# Fitting a nanobody to the loops and helix of a PilZ protein

The site on this bacterial PilZ domain-containing protein posed a problem of mixed chemistry. Greasy side chains lay among charged groups and exposed backbone, spread over loops, a strand and a helix. A binder for such a surface has to cover the hydrophobic parts without leaving polar groups buried and unpaired.

The target sequence: MSNDNRRFTRIRFGVQAELTVNGEVYHVDQIINLSIGGCLLSLNEEFKTGSQCQVKIMMDPTNSELNIVIEGEIVRCEQRTVAVKFTAIDPDSLFHLRRVVLYNAPDTKLVEDEIQRHPGLV

The starting nanobody (VHH): DVQLQESGGGLVQAGGSLRLSCAASGSTSIILIMGWWRQAPGKEREFVARIFMGVNIALADSVKGRFTISIDSAENTLALQMNRLKPEDTAVYYCFALSPGDYWGQGTQVTVSS

Predicted starting complex, target first:
Amino acid sequence: MSNDNRRFTRIRFGVQAELTVNGEVYHVDQIINLSIGGCLLSLNEEFKTGSQCQVKIMMDPTNSELNIVIEGEIVRCEQRTVAVKFTAIDPDSLFHLRRVVLYNAPDTKLVEDEIQRHPGLV
Amino acid sequence: DVQLQESGGGLVQAGGSLRLSCAASGSTSIILIMGWWRQAPGKEREFVARIFMGVNIALADSVKGRFTISIDSAENTLALQMNRLKPEDTAVYYCFALSPGDYWGQGTQVTVSS
Repeated sequence: MSNDNRRFTRIRFGVQAELTVNGEVYHVDQIINLSIGGCLLSLNEEFKTGSQCQVKIMMDPTNSELNIVIEGEIVRCEQRTVAVKFTAIDPDSLFHLRRVVLYNAPDTKLVEDEIQRHPGLV
Repeated sequence: DVQLQESGGGLVQAGGSLRLSCAASGSTSIILIMGWWRQAPGKEREFVARIFMGVNIALADSVKGRFTISIDSAENTLALQMNRLKPEDTAVYYCFALSPGDYWGQGTQVTVSS
């Protein structure tokens, strides 16, 4: 047996995302929708509208420098869904977020119009 | 790093079906988006179908109702079932993964004859 067979490579599909509100960290079941301006999260919690929060998408569980970290405000909680409006994002996280949004959209014209003020996107 | 290997392309008559497969291997990185893009001669690469975070599916309007995308997590494979193929579906089909870099397969040719 080769070392490759004993150290089989794993590819993980799915979400590793967290929502932090008032210092408490919540595991997000799904990101239902993601845009440059906000997201819809599937999680079974209630939060006060207007609460400041942080959304973290973990792109590599072994390297925290590859996280997308976004500051936001909770604008709606209902039916196991939390809506977050993004309020601040650092440049490295924004670079990754733009790429995720670009490849997530079936209509590239809408994505291009949304981000045309940021030339050089992938 | 993620390595992608496509298979299942070929020549088929209009109205026929093909199933493309993409085997994924590599590091333990999470794949956020996995999907299929295609490029016809003289045209730019265009979106066909993708799965976001393993569950959220989108298809291009031109293939809705004809193409189905799926993941087999146990086999680390992405599949594209293409039914009722048309000559305009003729293209090189590329498997794509975002994790966190952009990873493309080498492509598999699909040719649909009249």

All structures and binding outcomes here were computed with a model, not measured. Numbering is sequential along each chain and follows no antibody scheme. Each variant was made from the best design so far, called the incumbent.

In the starting model, the nanobody's first binding loop, CDR1, ran along target residues I11 to F13 and reached the helix carrying R99, V100, Y103 and N104. CDR2 spanned that helix and the target strand from Q30 to I32, while CDR3 lay mainly against the helix.

## CDR2, between strand and helix

The CDR2 mutation M53G was predicted to bind more tightly than the starting design. Methionine had rested against target V15 and I31, whereas glycine only grazed G14 and V15, and binder F52 lost its contact with target V100. Lost contacts do not explain a gain, though glycine may have relieved crowding or eased the turn of the loop. This variant became the incumbent.

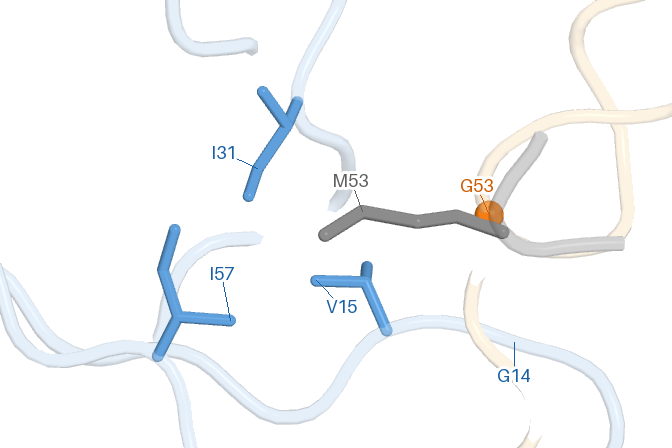
M53G near target G14, V15 and I31, with the old side chain in gray, the new residue in orange and target residues in blue. Throughout, dashed lines are the polar contacts of just the one model drawn; the text goes by what most predictions agree on, which may be fewer bonds.

R50F, also in CDR2, came out far behind in the prediction. Arginine had lain against target N104, hydrogen-bonded to it and formed a salt bridge with D107. Phenylalanine can make neither polar interaction, which may be why the model found no reliable placement for the variant.

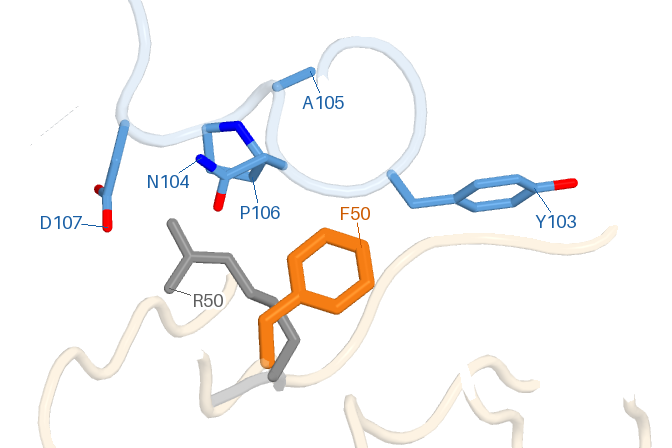
R50F overlaid on the incumbent's pose, near target N104, P106 and D107.

## Around the target helix

Pairing I33P in CDR1 with D102Y in CDR3 made binding far less likely, by the model. Binder I33 had nestled against target V100, Y103 and N104, and binder D102 had made a salt bridge to R99 and a hydrogen bond to Y103. No dependable pose emerged. Proline could have distorted the backbone and tyrosine removed a charge, but their effects could not be separated.

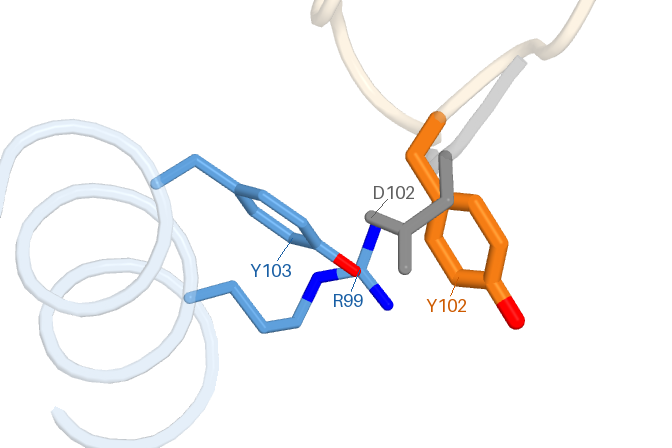
D102Y overlaid on the incumbent's pose, beside target R99 and Y103.

R50Y in CDR2 was predicted to bind far more weakly. Its position on the target was also uncertain. Tyrosine has a hydrogen-bonding hydroxyl, but this was apparently no substitute for the flexible, charged arginine that had reached target N104 and D107.

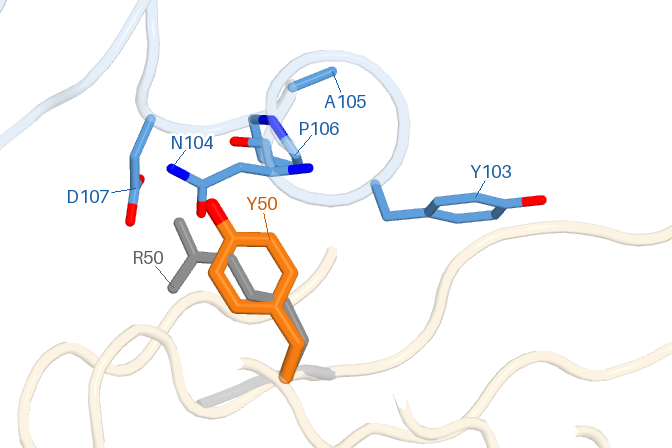
R50Y overlaid on the incumbent's pose, near target N104, P106 and D107.

The combination of G26Y in CDR1 and L98S in CDR3 fell far behind in the prediction. Binder G26 had only brushed target R10 and I11, while L98 had leaned on target R99 and V100. The model could not settle on a complex. Added bulk in one loop or lost hydrophobic cover in the other might have been responsible.

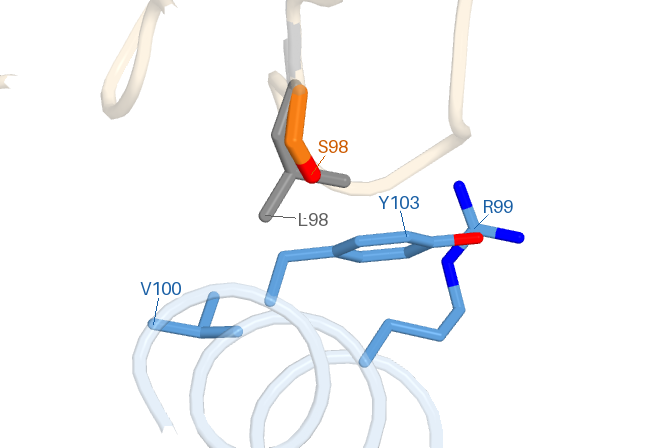
L98S overlaid on the incumbent's pose, beside target R99, V100 and Y103.

I33V in CDR1 was less likely to bind, by the model. Shorter by one carbon, valine kept isoleucine's contact with target Y103 but lost V100 and N104. Binder L98 gained a contact with Y103, and binder R50 lost its salt bridge to D107. Isoleucine's extra reach probably helped fill the space against the helix.

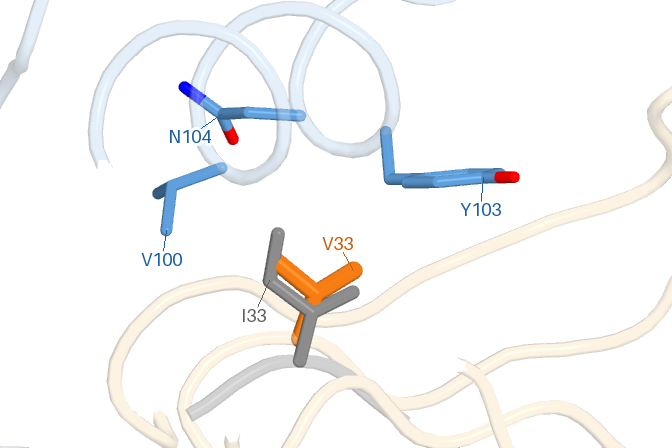
I33V beside target V100, Y103 and N104.

The CDR2 mutation F52R was predicted to weaken binding. Phenylalanine had touched target I31, L34 and N104, while arginine hydrogen-bonded to N104 and the backbone of I31. Again binder L98 picked up target Y103, and the R50 salt bridge disappeared. The new hydrogen bonds seemingly did not repay the loss of hydrophobic packing.

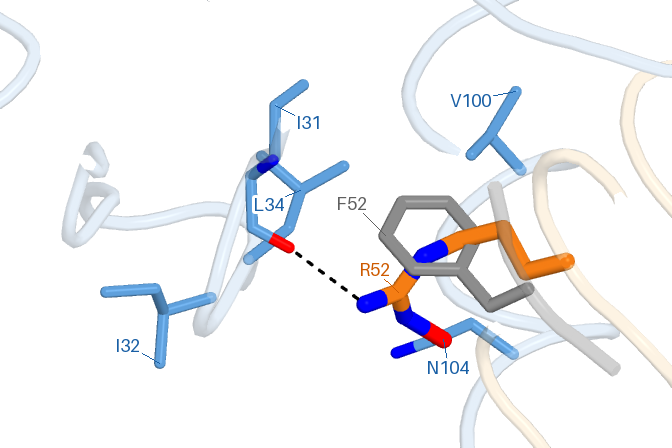
F52R among target I31, L34, V100 and N104.

## CDR1 and the target's N-terminal loop

T28N in CDR1 left predicted binding about the same and was not kept. Threonine had skimmed target R10, D60 and T62, and asparagine was just as loosely placed near F8 and R10. Neither small polar side chain appeared to contribute much at this edge.

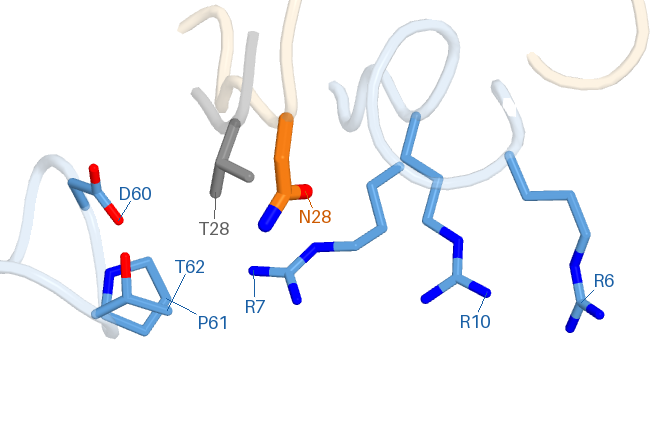
T28N near target R10, D60 and T62.

The adjacent CDR1 mutations I31Y and L32V came out ahead in the prediction. Tyrosine preserved the packing against target I11 and F13 and the backbone hydrogen bond with R12, though not the one with G14. Valine retained target V15 and V100 and added M59.

The whole nanobody also shifted. Its framework residues A23 and S25 met target F8, and A24 paired backbone to backbone with target T9. In exchange, binder I30 left target Q16 and M59, and R50 lost its salt bridge. The longer grip on the target's N-terminal loop may explain the gain, although neither mutation was tested alone. Both passed into the new incumbent alongside M53G.

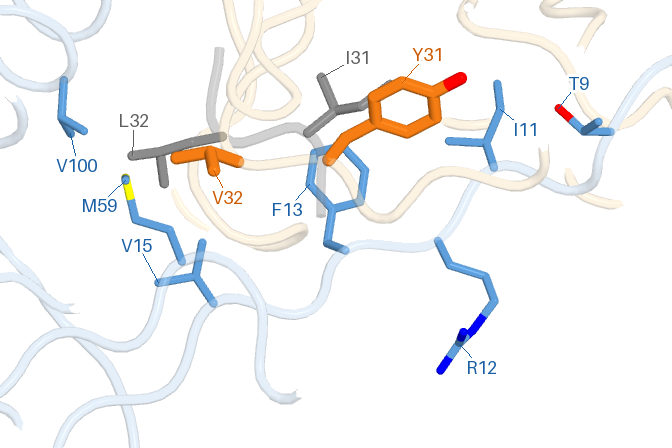
I31Y and L32V with target I11, R12, F13, V15, M59 and V100.

## Where CDR2 and CDR3 meet the target

With R50K and A58E together in CDR2, the nanobody was far less likely to bind, by the model. In this incumbent, R50 had hydrogen-bonded to both the side chain and backbone of target N104, while A58 had no consistent partner. The variant could not be placed reliably. Lysine keeps the charge but lacks arginine's flat array of hydrogen-bond donors. That may have mattered, but so may the added glutamate.

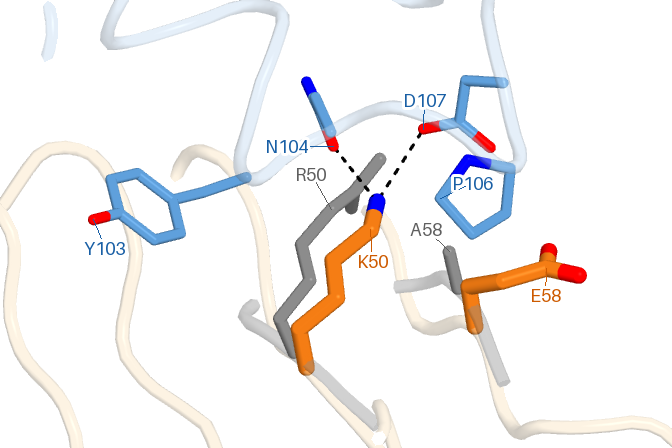
R50K and A58E with target Y103, N104, P106 and D107.

F52L in CDR2 came out behind in the prediction. The ring had contacted target V15, I31, V100 and N104, but leucine made only glancing contact with the last three. Binder S25 also slipped off target F8. Together with the arginine result, this suggested that the position needed a broad hydrophobic surface.

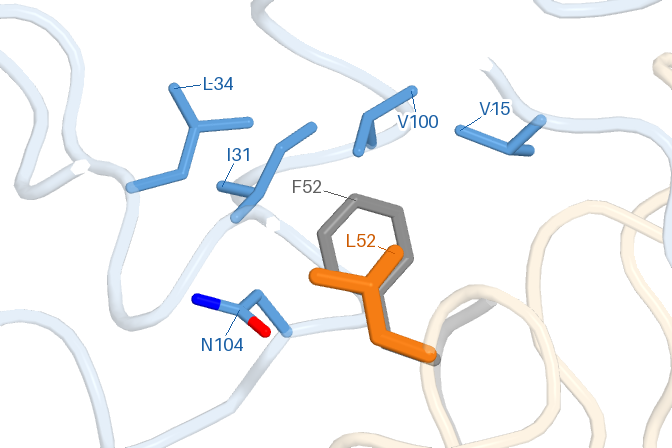
F52L among target V15, I31, V100 and N104.

A variant carrying G26R in CDR1 and F96S in CDR3 was predicted to bind far more weakly. Binder G26 had hardly reached target R7 and T9, whereas F96 had pressed against target Y103. No trustworthy pose was found. Losing the aromatic contact was a plausible cause, but the effect of replacing glycine remained unknown.

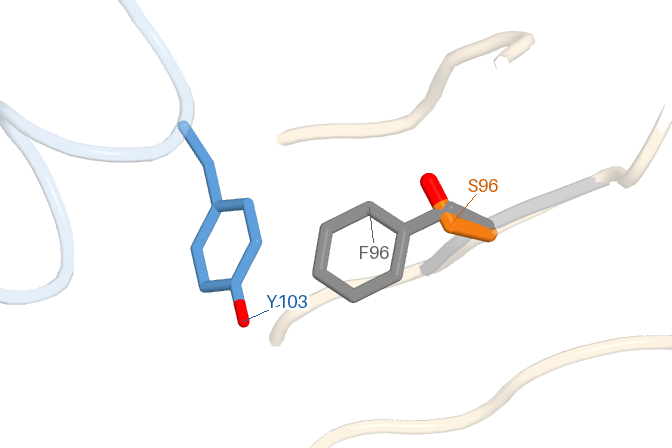
F96S overlaid on the incumbent's pose, beside target Y103.

L98A in CDR3 made binding much less likely, by the model. Leucine had covered target V100, and with alanine the complex was no longer well defined. This single mutation pointed to a need for hydrophobic bulk here, consistent with the earlier variant containing L98S.

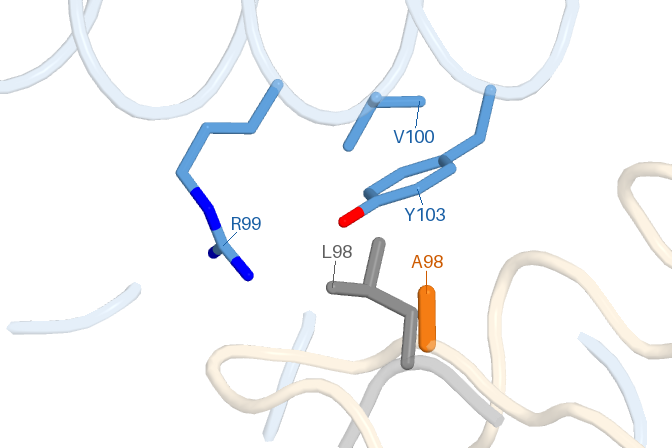
L98A beside target R99, V100 and Y103.

N56L in CDR2 landed far behind the incumbent in the prediction. Asparagine had hydrogen-bonded to the backbone of target I31 and I32, while leucine merely skirted that strand. Binder V55 lost target Q30, although framework I71 gained target I11. The exposed backbone probably needed a polar partner, which a leucine side chain cannot be.

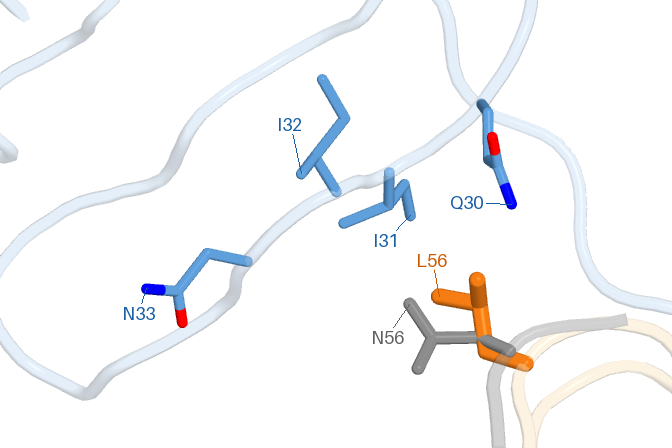
N56L along target Q30, I31, I32 and N33.

The CDR3 mutation P100G was predicted to bind more tightly. Glycine gave up proline's contacts with target M59 and L66 but kept the backbone hydrogen bond to R99. Binder F52 also lost touch with target V15. The contacts offered no clear explanation, though a freer backbone may have let CDR3 sit with less strain. P100G joined the incumbent.

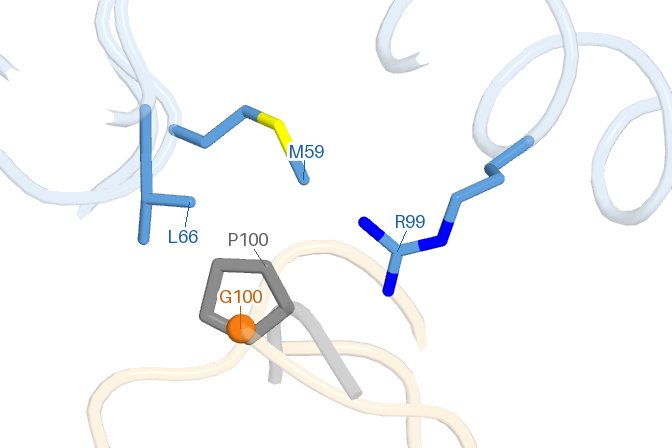
P100G near target M59, L66 and R99.

## The rim and the helix face

I30Y in CDR1 with G101D in CDR3 came out about level in the prediction, so the incumbent stayed. Isoleucine had contacted target F13 and G14. Tyrosine spread across R12, G14, D60 and P61 and hydrogen-bonded to R12. The aspartate, like the glycine before it, scarcely met target R99 despite its complementary charge.

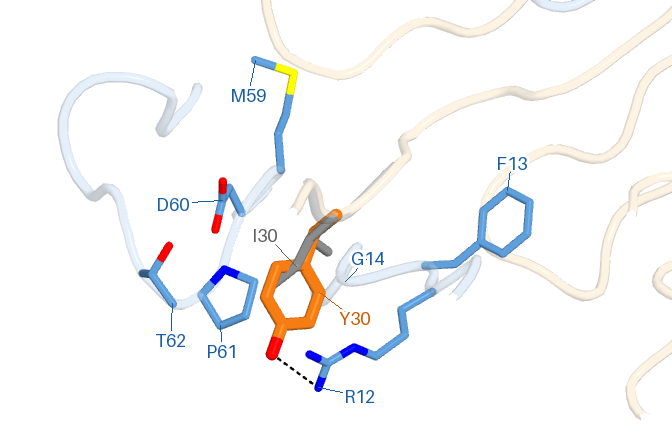
I30Y, from the variant also carrying G101D, near target R12, G14, D60 and P61.

I30Y alone was about as likely to bind as the incumbent, by the model, and was not carried forward. The ring again traded target F13 for R12, D60 and P61 while keeping G14, this time without the hydrogen bond. That exchange appeared to be an even one, and the comparison suggested that G101D had done little.

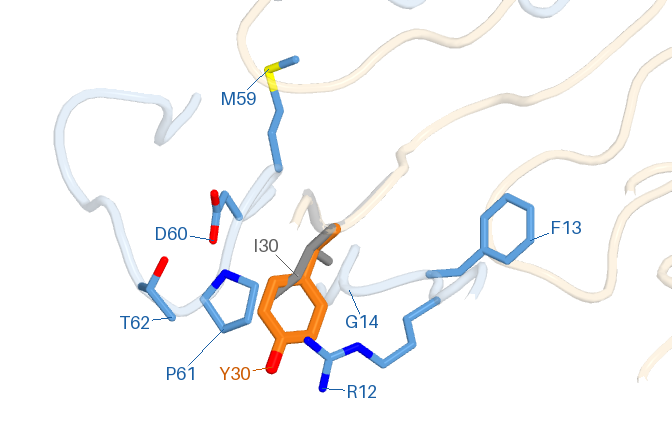
I30Y near target R12, F13, G14, D60 and P61.

Combining I33M in CDR1 with G54K in CDR2 gave far weaker predicted binding. Binder I33 had fitted against target V100, Y103 and N104, and G54 had lightly touched target F13. The variant's pose was unresolved. Methionine might have fitted less well than branched isoleucine, or lysine might have crowded the CDR2 turn.

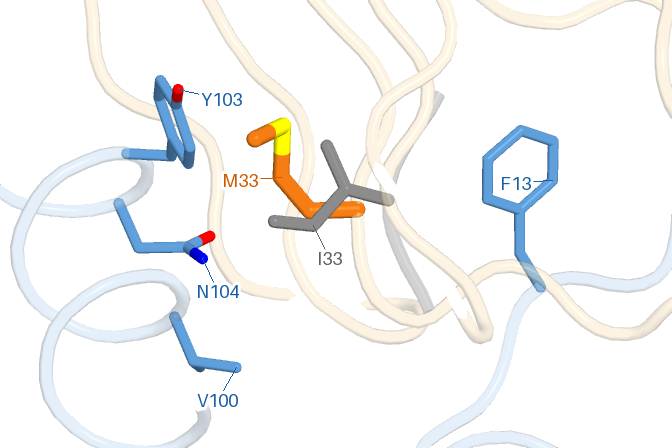
I33M overlaid on the incumbent's pose, near target F13, V100, Y103 and N104.

The CDR3 pair G101W and D102I came out far behind in the prediction. Tryptophan gained packing against target R99, which glycine had only grazed. Isoleucine found no lasting contact, giving up aspartate's salt bridge to R99 and hydrogen bond to Y103. The nanobody shifted, separating its I30 from target F13 and its W37 from target Y103. Both variants that removed D102 fared badly, implicating its carboxylate, but each carried a second mutation.

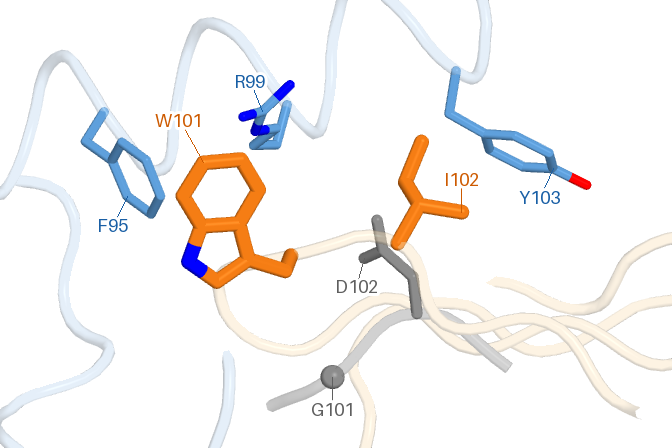
G101W and D102I with target F95, R99 and Y103.

## The whole interface

The best design carried I31Y, L32V, M53G and P100G. It was predicted to bind far more tightly than the starting nanobody, and the model was confident in its interface.

Its sequence: DVQLQESGGGLVQAGGSLRLSCAASGSTSIYVIMGWWRQAPGKEREFVARIFGGVNIALADSVKGRFTISIDSAENTLALQMNRLKPEDTAVYYCFALSGGDYWGQGTQVTVSS

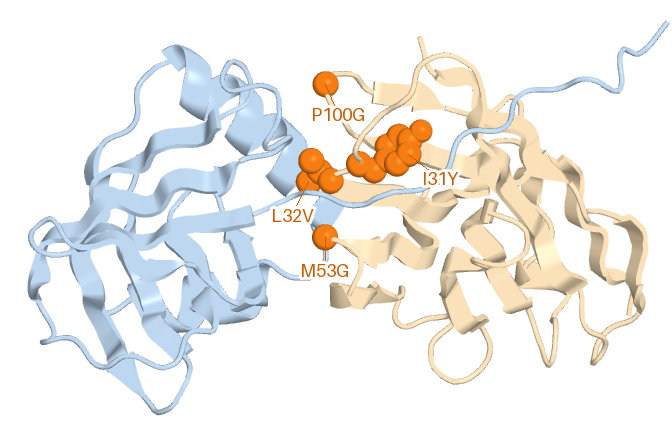
The final complex, with the target in pale blue, the binder in pale orange and side chains that differ from the start as orange spheres.

Against the target helix, the predictions favored hydrophobic side chains large enough to reach V100 and its neighbors: isoleucine at binder position 33, phenylalanine at 52 and leucine at 98. Shrinking any of them weakened predicted binding. Binder W37 and F96 also lay against target Y103, though neither was tested alone.

Around that patch, the predictions favored matched polar partners: arginine at binder position 50 for target N104 and D107, asparagine at 56 for the strand backbone, and probably aspartate at 102 for R99 and Y103. Along the target's N-terminal loop, they favored binder Y31 and V32 as a pair, with packing on target F8, I11 and F13 and backbone pairing that extended into the framework. Glycine was preferred to the original residues at binder positions 53 and 100, while the changes tried at 28 and 30 made little difference.

By the model, the things to avoid were aromatic rings in place of R50, a greasy side chain in place of N56, and trimming or charging the hydrophobic center. Extra contacts at the rim did not in themselves improve predicted binding.